A minibinder against the Ec78 retron endonuclease PtuB

The binder covers a mostly helical surface near the C-terminus of PtuB, where tyrosines and aliphatic side chains lie among serines and charged residues. PtuB is the HNH endonuclease effector of the retron Ec78 anti-phage system, here from the Acinetobacter calcoaceticus/baumannii complex.

Target sequence: MRSLSRINEAPRLLERLKRKNVAWKLIGEANKNEISQAILVFQGQYCAYCEASLINNKHIEHFAKRSEFPKKIYEWDNLFLSCESKVHCGHFKDNINLSKYASVYDYRSLIKPDVDNPSDFLFFSISGEVLPKKGIDKGLQDKAELTINVFNLNEEGLKNIRSGILSSNKEIVKYIYSLDDDLETAKLLEEYKQYYSKQPYSTALLDLLLNTPEARV

Starting binder, 64 residues: SRRRERAYARAMGYLSGLSLETLFKLHRYLRRRLREGPSEDIEILYEAVFPRLPIEAQEAFLAQ

The predicted pose of the binder on its target:
């Protein structure tokens, strides 16, 4: 999960839709596209939760879902873009009803990627699992675990995608750390930090590059 | 296989931006690793690096 910063102003459209009390289903495609473009400015083409590419694979995500929090429908800080998966991320969260993981949750107890730093809560195993970060207190571990479960971030297909991405990059990372020249190593680390930051599943790649000493040997 | 093809395409993408000098060094490293033992992941990365070498170098290695 990427750390996000709302660097741009809220679209004035949101204030107008809120003031006129327009139902979400009635806002039309042009208004949805304007909102999506504004979110893309701070979020980029990556799902707010799983970091999948949003190319032909996105919807406007309400962090506090519309059915329970109708007063938050046009709040800028409640809006993200999520992938179209039905088995993880925004759609899974909105259809969590009486699952074995959570029957009721408070959205305030989830990691919120534009407020929290998700790397304080989460890490990735070399096999592609996302896990609560080690050595954090119980309250932070509970928040991480709830977030993983509510968004289903260890869904089988999603784990397989991350596993493949990490497997394809582990030998590049081993090579970088095998270099005898400290200046060359630092240069390549910086280049790959910049490159991985612009990829789908970037936080798993950055964890492999920077925080996985067992991948270096 | 489709799994191997996807892994190859990913490897090619993640090699973008490497200098030619680094590509030669990586190629040497991967050849050494393959002599140390078989590995599908190393083979895939080697196959992704090789086409990025200058054509003269590719031809020289194939002639060996």
């Amino acid at each position: 999960m990427r750390s996000l910063s709302r660097i741009n102003e809220a679209p004035r459209l949101l204030e107008r839709l809120k003031r006129k009390n327009v139902a979400w289903k009635l806002i039309g495609e042009a208004n949805k596209n304007e909102i999506s473009q504004a979110i893309l400015v701070f979020q980029g083409q990556y799902c707010a939760y799983c970091e999948a590419s949003l190319i032909n694979n996105k919807h406007i995500e309400h962090f506090a879902k519309r059915s329970e929090f109708p007063k938050k429908i046009y709040e800028w800080d409640n809006l993200f873009l999520s992938c179209e998966s039905k088995v993880h991320c925004g759609h899974f969260k909105d259809n969590i009803n009486l699952s074995k993981y959570a029957s009721v949750y408070d959205y305030r107890s989830l990691i919120k990627p534009d407020v929290d730093n998700p790397s304080d809560f989460l890490f990735f195993s070399i096999s592609g699992e996302v896990l609560p970060k080690k050595g954090i207190d119980k309250g932070l571990q509970d928040k991480a675990e709830l977030t993983i479960n509510v968004f289903n971030l260890n869904e089988e297909g999603l784990k397989n995608i991350r596993s493949g991405i990490l497997s394809s990059n582990k030998e590049i990372v081993k090579y970088i750390y095998s270099l005898d020249d400290d200046l060359e190593t630092a240069k390549l680390l910086e280049e790959y930090k910049q490159y991985y930051s612009k990829q789908p599943y970037s936080t798993a790649l950055l964890d492999l590059l920077l925080n996985t000493p067992e991948a270096r040997v | 296989s489709r799994r191997r093809e996807r892994a190859y395409a990913r490897a090619m993408g993640y090699l973008s931006g490497l200098s030619l000098e680094t590509l030669f060094k990586l190629h040497r490293y991967l050849r050494r690793r393959l002599r140390e033992g078989p590995s599908e992941d190393i083979e895939i990365l080697y196959e992704a690096v090789f086409p990025r070498l200058p054509i003269e170098a590719q031809e020289a290695f194939l002639a060996q």

Binding has not been measured; every structure and outcome here is a computed prediction.

Residues numbered above 160 are the target's, and the rest are the binder's. The binder's first helix sets R10 against G164, I165 and S168, and Y14 among N169, Y195, Y196, Q199 and L205. In the following loop, L18 meets Y192. The second helix lays L26 and Y29 over Y175, while the third reaches S167, K170, E171 and I172. Each variant is built on the best design so far, the baseline, and its substitutions are kept only if it does better.

D41Q+I42N is likely to be detrimental to binding relative to the starting design. In the third helix, D41 forms a hydrogen bond to S167 and a salt bridge to K170, and I42 rests against E171. The variant has no reliable placement on the target. Losing either the charge or the nonpolar contact could be responsible.

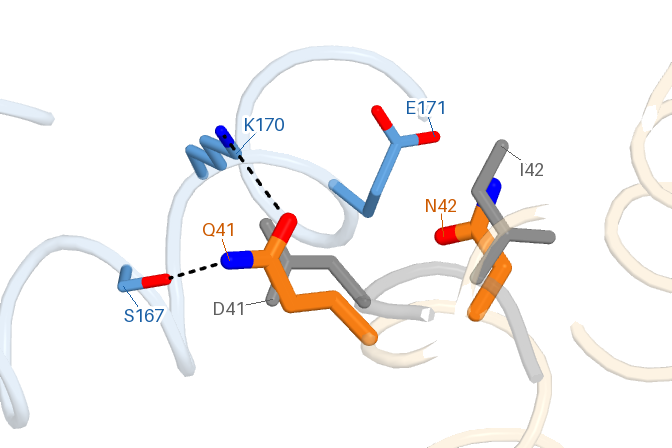
D41Q+I42N beside S167, K170 and E171, with old side chains gray, new ones orange and target residues blue. Throughout, dashed lines are the polar contacts of just the one model drawn; some don't hold up in repeat predictions, and the text doesn't count them.

Once R10M+Y29E is made, the binder is predicted to grip more loosely than the baseline, and its position becomes uncertain. Methionine cannot reproduce the hydrogen bonds from R10 to S168 and the G164 backbone, and glutamate puts a charge where a ring lay against Y175. Either change may hurt.

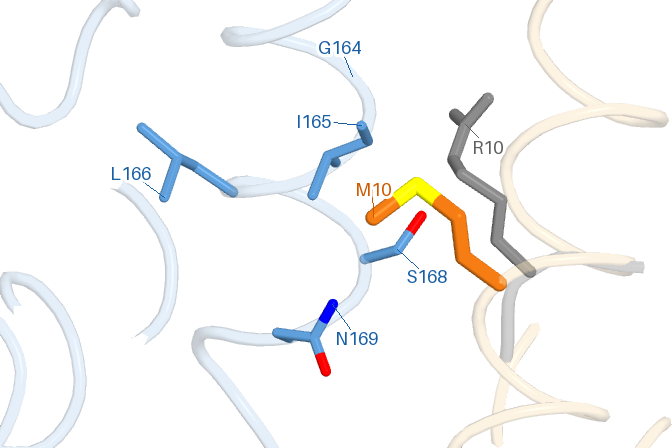
R10M overlaid on the baseline pose, near target G164, I165, S168 and N169.

Should A11T+R33Q be adopted, the target is expected to be held more tightly. In the first helix, A11 has no lasting contact, whereas threonine hydrogen-bonds to S168. In the second, R33 pairs with E171 but also sits near the positive K174; glutamine gives up both interactions. The gain may come from the new bond, relief of repulsion, or both. This becomes the baseline.

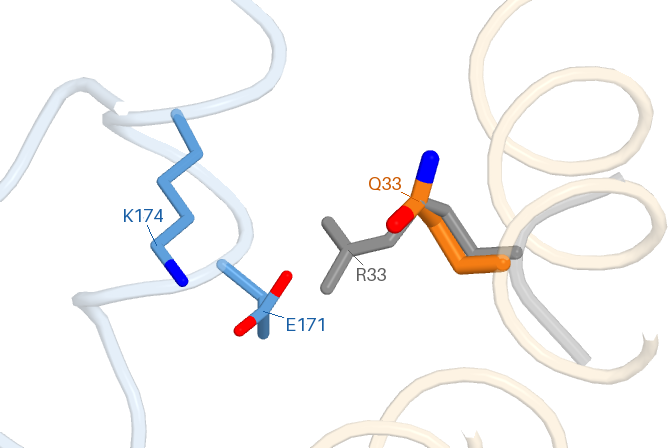
R33Q beside target E171 and K174.

In the L26I variant, the modelled interaction is weakened. Both isomers touch Y175, but the T11 bond to S168 disappears. Branching close to the backbone may fit the second helix less well and shift the binder.

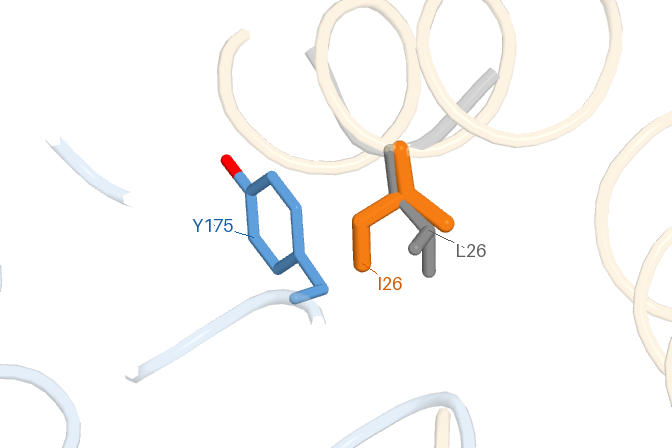
L26I beside target Y175.

Y29D is likely to be severely detrimental to binding. The ring that covers Y175 gives way to a short carboxylate, and the binder cannot be placed with confidence. Lost nonpolar contact is a plausible cause, consistent with the earlier variant containing Y29E; aspartate is also a poor helix former.

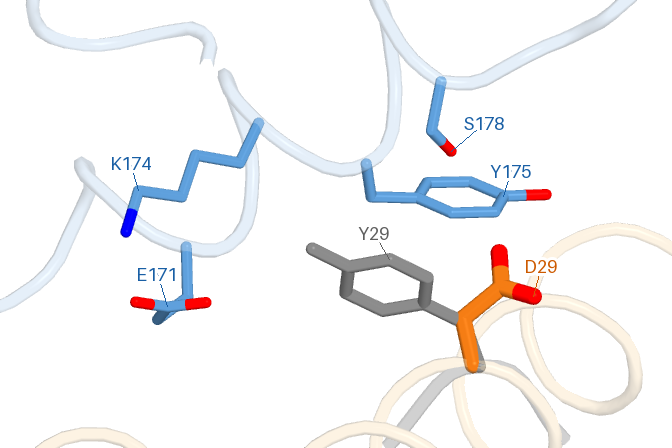
Y29D overlaid on the baseline pose, near target E171, K174, Y175 and S178.

With K25R+Y29F, the predicted grip is far looser. In the baseline, both second-helix residues lean on Y175, and K25 forms a salt bridge with E184. Although charge and ring are conserved, no dependable pose emerges. The lysine's shape or the tyrosine's hydroxyl may matter, but this pair cannot separate them.

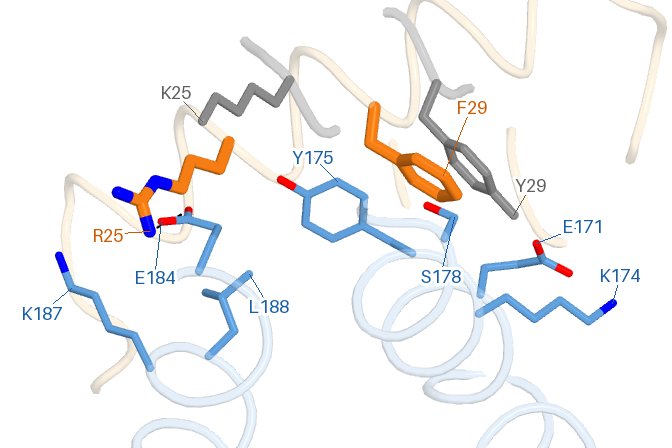
K25R+Y29F near target Y175, S178, E184 and L188.

Should T11V+Y14F be adopted, the target is expected to be held much more weakly. Each substitution removes a hydroxyl, and the binding arrangement becomes uncertain. Valine cannot make the T11 bond to S168. Y14 lies against I165, N169 and L205, contacts that do not themselves explain why phenylalanine would be a problem.

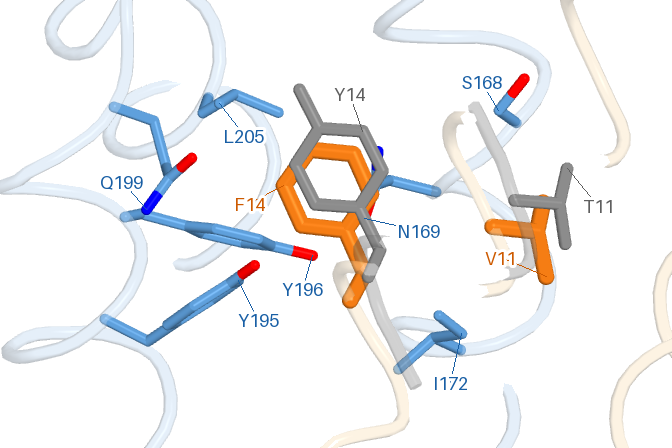
T11V+Y14F near target S168, N169, Y195 and L205.

In the A7H+T11Q variant, the computed interaction is weakened. A7, in the first helix, only grazes S168; histidine contacts S167 and hydrogen-bonds to S168, while Q11 bonds to that serine's backbone. T22 and K25 gain contact with L188 and E184, but R10 loses its bonds to G164 and S168. The larger side chains may be displacing a more useful arginine.

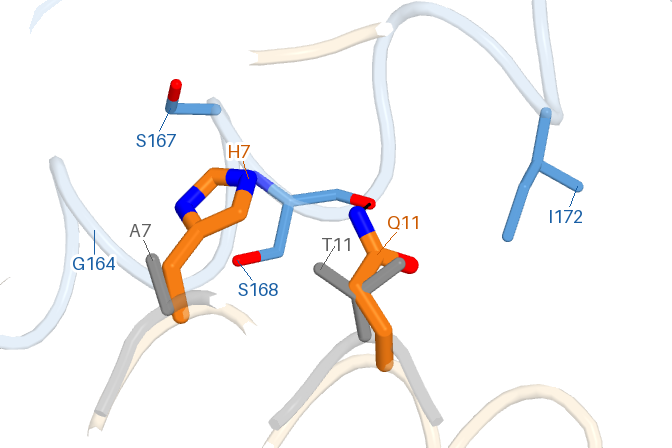
A7H+T11Q near target G164, S167, S168 and I172.

G17I is likely to be strongly beneficial for binding. The loop glycine has no persistent contact, whereas isoleucine nestles against E191, Y192 and Y195. Elsewhere, L15 now meets I172 and T22 meets L188. Tyrosine rings offer broad surfaces to an aliphatic side chain, and covering them probably seats the whole region better. I17 joins the baseline.

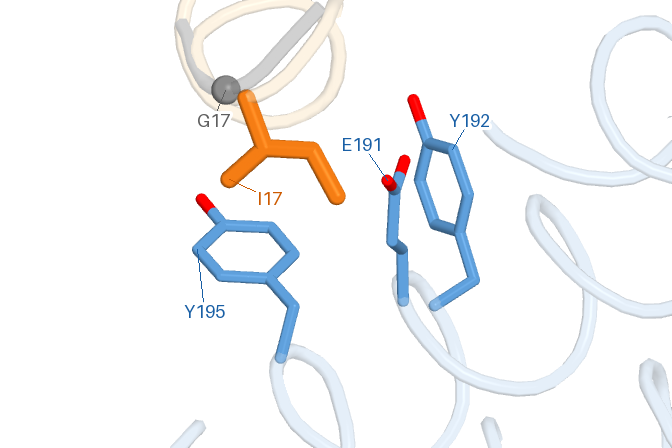
G17I beside target E191, Y192 and Y195.

Once T11S+Y14D is made, the binder is predicted to grip far more loosely, with no well-defined placement. Serine retains a hydroxyl that could reach S168, but aspartate replaces the ring among N169, Y195, Y196 and L205. A charge in that largely nonpolar site is the likelier culprit, though it is not tested alone.

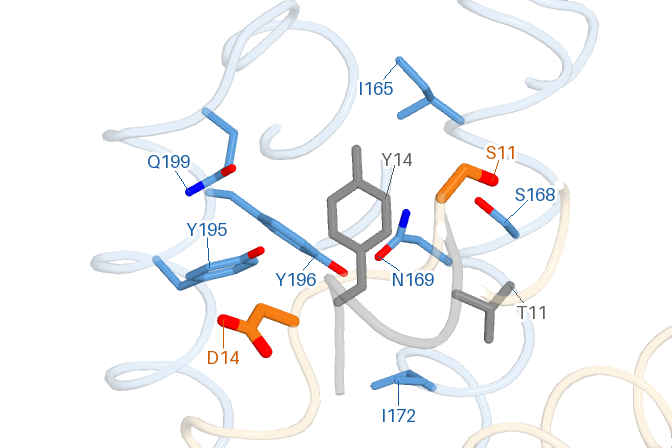
T11S+Y14D near target S168, N169, Y195 and Y196.

With G13Q, the target is expected to be held about equally tightly. This first-helix position keeps its backbone bond to Y195, and glutamine adds a hydrogen bond to Q199, while T11 loses its bond to S168. The changes may cancel, and glycine stays.

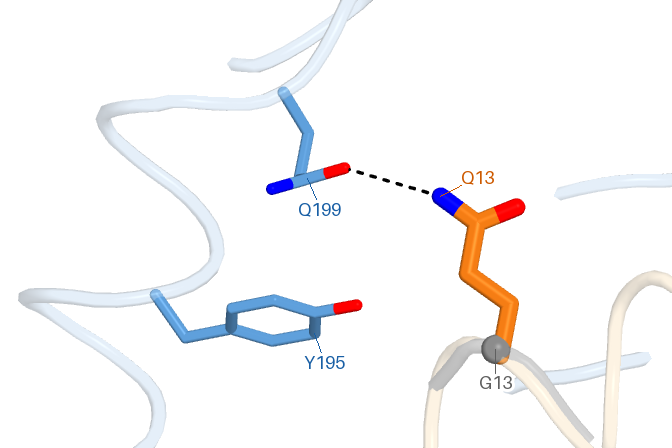
G13Q beside target Y195 and Q199.

In the L15A+I42V variant, the predicted interaction is strengthened. L15, in the first helix, rests on I172, whereas alanine only brushes I172 and Y192. Valine preserves the contact of I42 with E171, and Y14 trades Y196 for I165. Smaller side chains may let the helices settle differently, but the contacts give no clear explanation. Both substitutions carry forward.

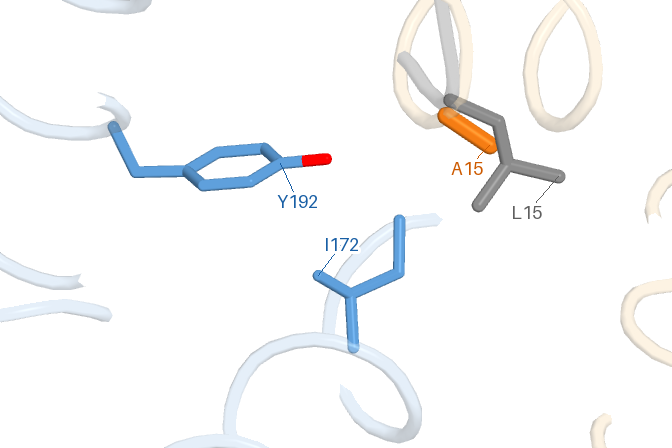
L15A beside target I172 and Y192.

T11S+A15V is likely to be detrimental to binding. Before and after, position 11 only skims S168, and position 15 skims I172 and Y192. The differences lie elsewhere: Y14 moves from I165 toward S168 and Y196, and Y29 leaves S178. These shifts may outweigh the separation of D41 from the similarly charged E171.

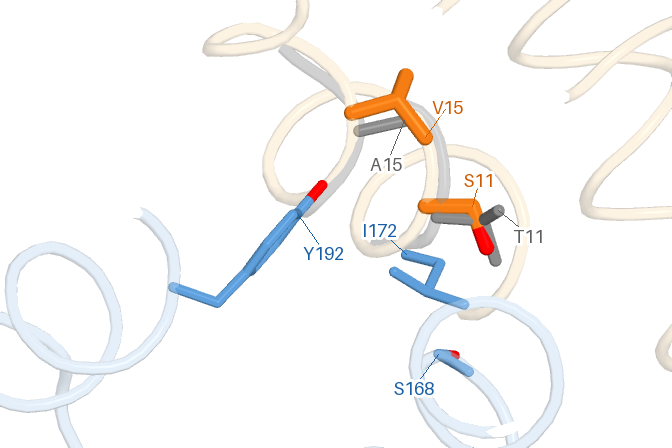
T11S+A15V near target S168, I172 and Y192.

Once Y14P+L26Y is made, the modelled grip is far looser. Proline keeps the N169 contact and the backbone bond to Y192 and reaches I172, but abandons I165, Y195 and L205. R10 also loses G164. Y26 adds I172 to its Y175 contact, and S16 and Y29 gain hydrogen bonds, without compensating. Removing the ring and distorting the first helix could explain this, although the bulkier Y26 may contribute.

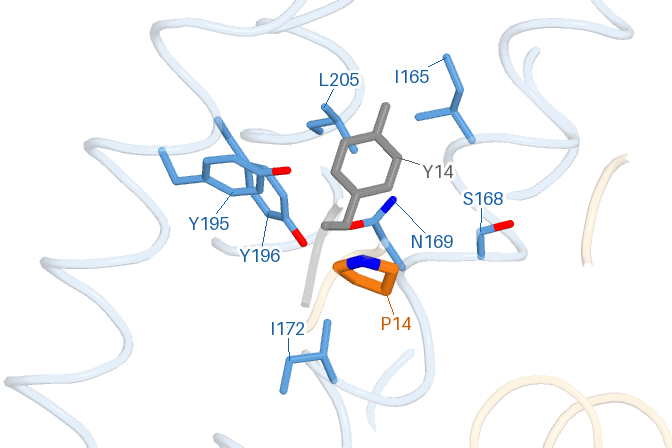
Y14P among target I165, N169, I172, Y195 and L205.

Should V42A+L45A be adopted, the target is expected to be held far more weakly. Both alanines still touch E171, but position 45 no longer reaches I172. New second-helix contacts with Y175 and E171 do not make up for it, suggesting that the third helix needs some nonpolar bulk here.

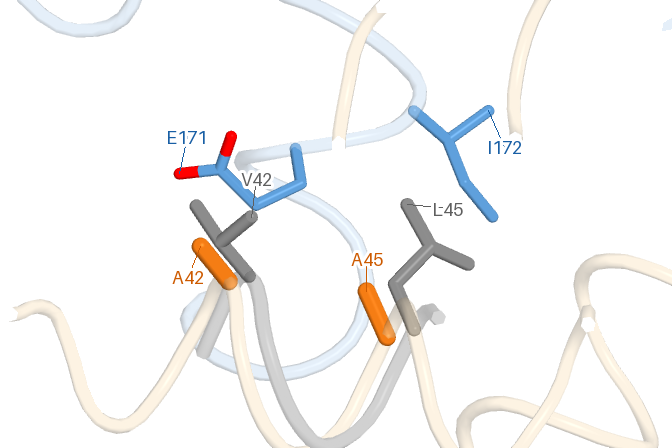
V42A+L45A beside target E171 and I172.

The best design carries A11T+L15A+G17I+R33Q+I42V. It has a confidently modelled interface and is predicted to bind far better than the start.

Final sequence: SRRRERAYARTMGYASILSLETLFKLHRYLRRQLREGPSEDVEILYEAVFPRLPIEAQEAFLAQ

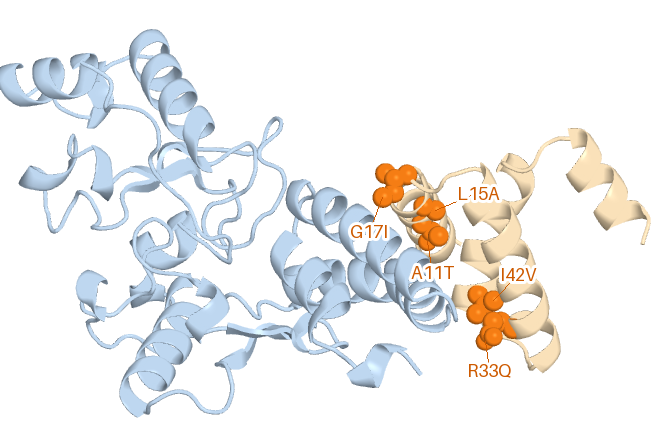
The final complex, with the target pale blue, the binder pale orange and side chains that differ from the start as orange spheres.

The predictions favor a binder that covers the target's tyrosines with nonpolar side chains. The clearest evidence comes from single substitutions: isoleucine at binder position 17 against Y192 and Y195, and, over Y175, leucine rather than isoleucine at 26 and tyrosine rather than aspartate at 29. Paired substitutions suggest, less directly, keeping Y14 among I165, Y195 and L205, R10 bonded to G164 and S168, and the salt bridges from K25 to E184 and D41 to K170. They also favor threonine at 11, a small residue at 15, neutral glutamine at 33, and valine and leucine at 42 and 45 along E171 and I172.

The predictions argue against acids at the aromatic positions, proline in the first helix, and trimming both aliphatic contacts of the third helix to alanine. Even conservative substitutions can be costly on this surface, and the variants that add hydrogen bonds while losing existing ones bring no predicted gain.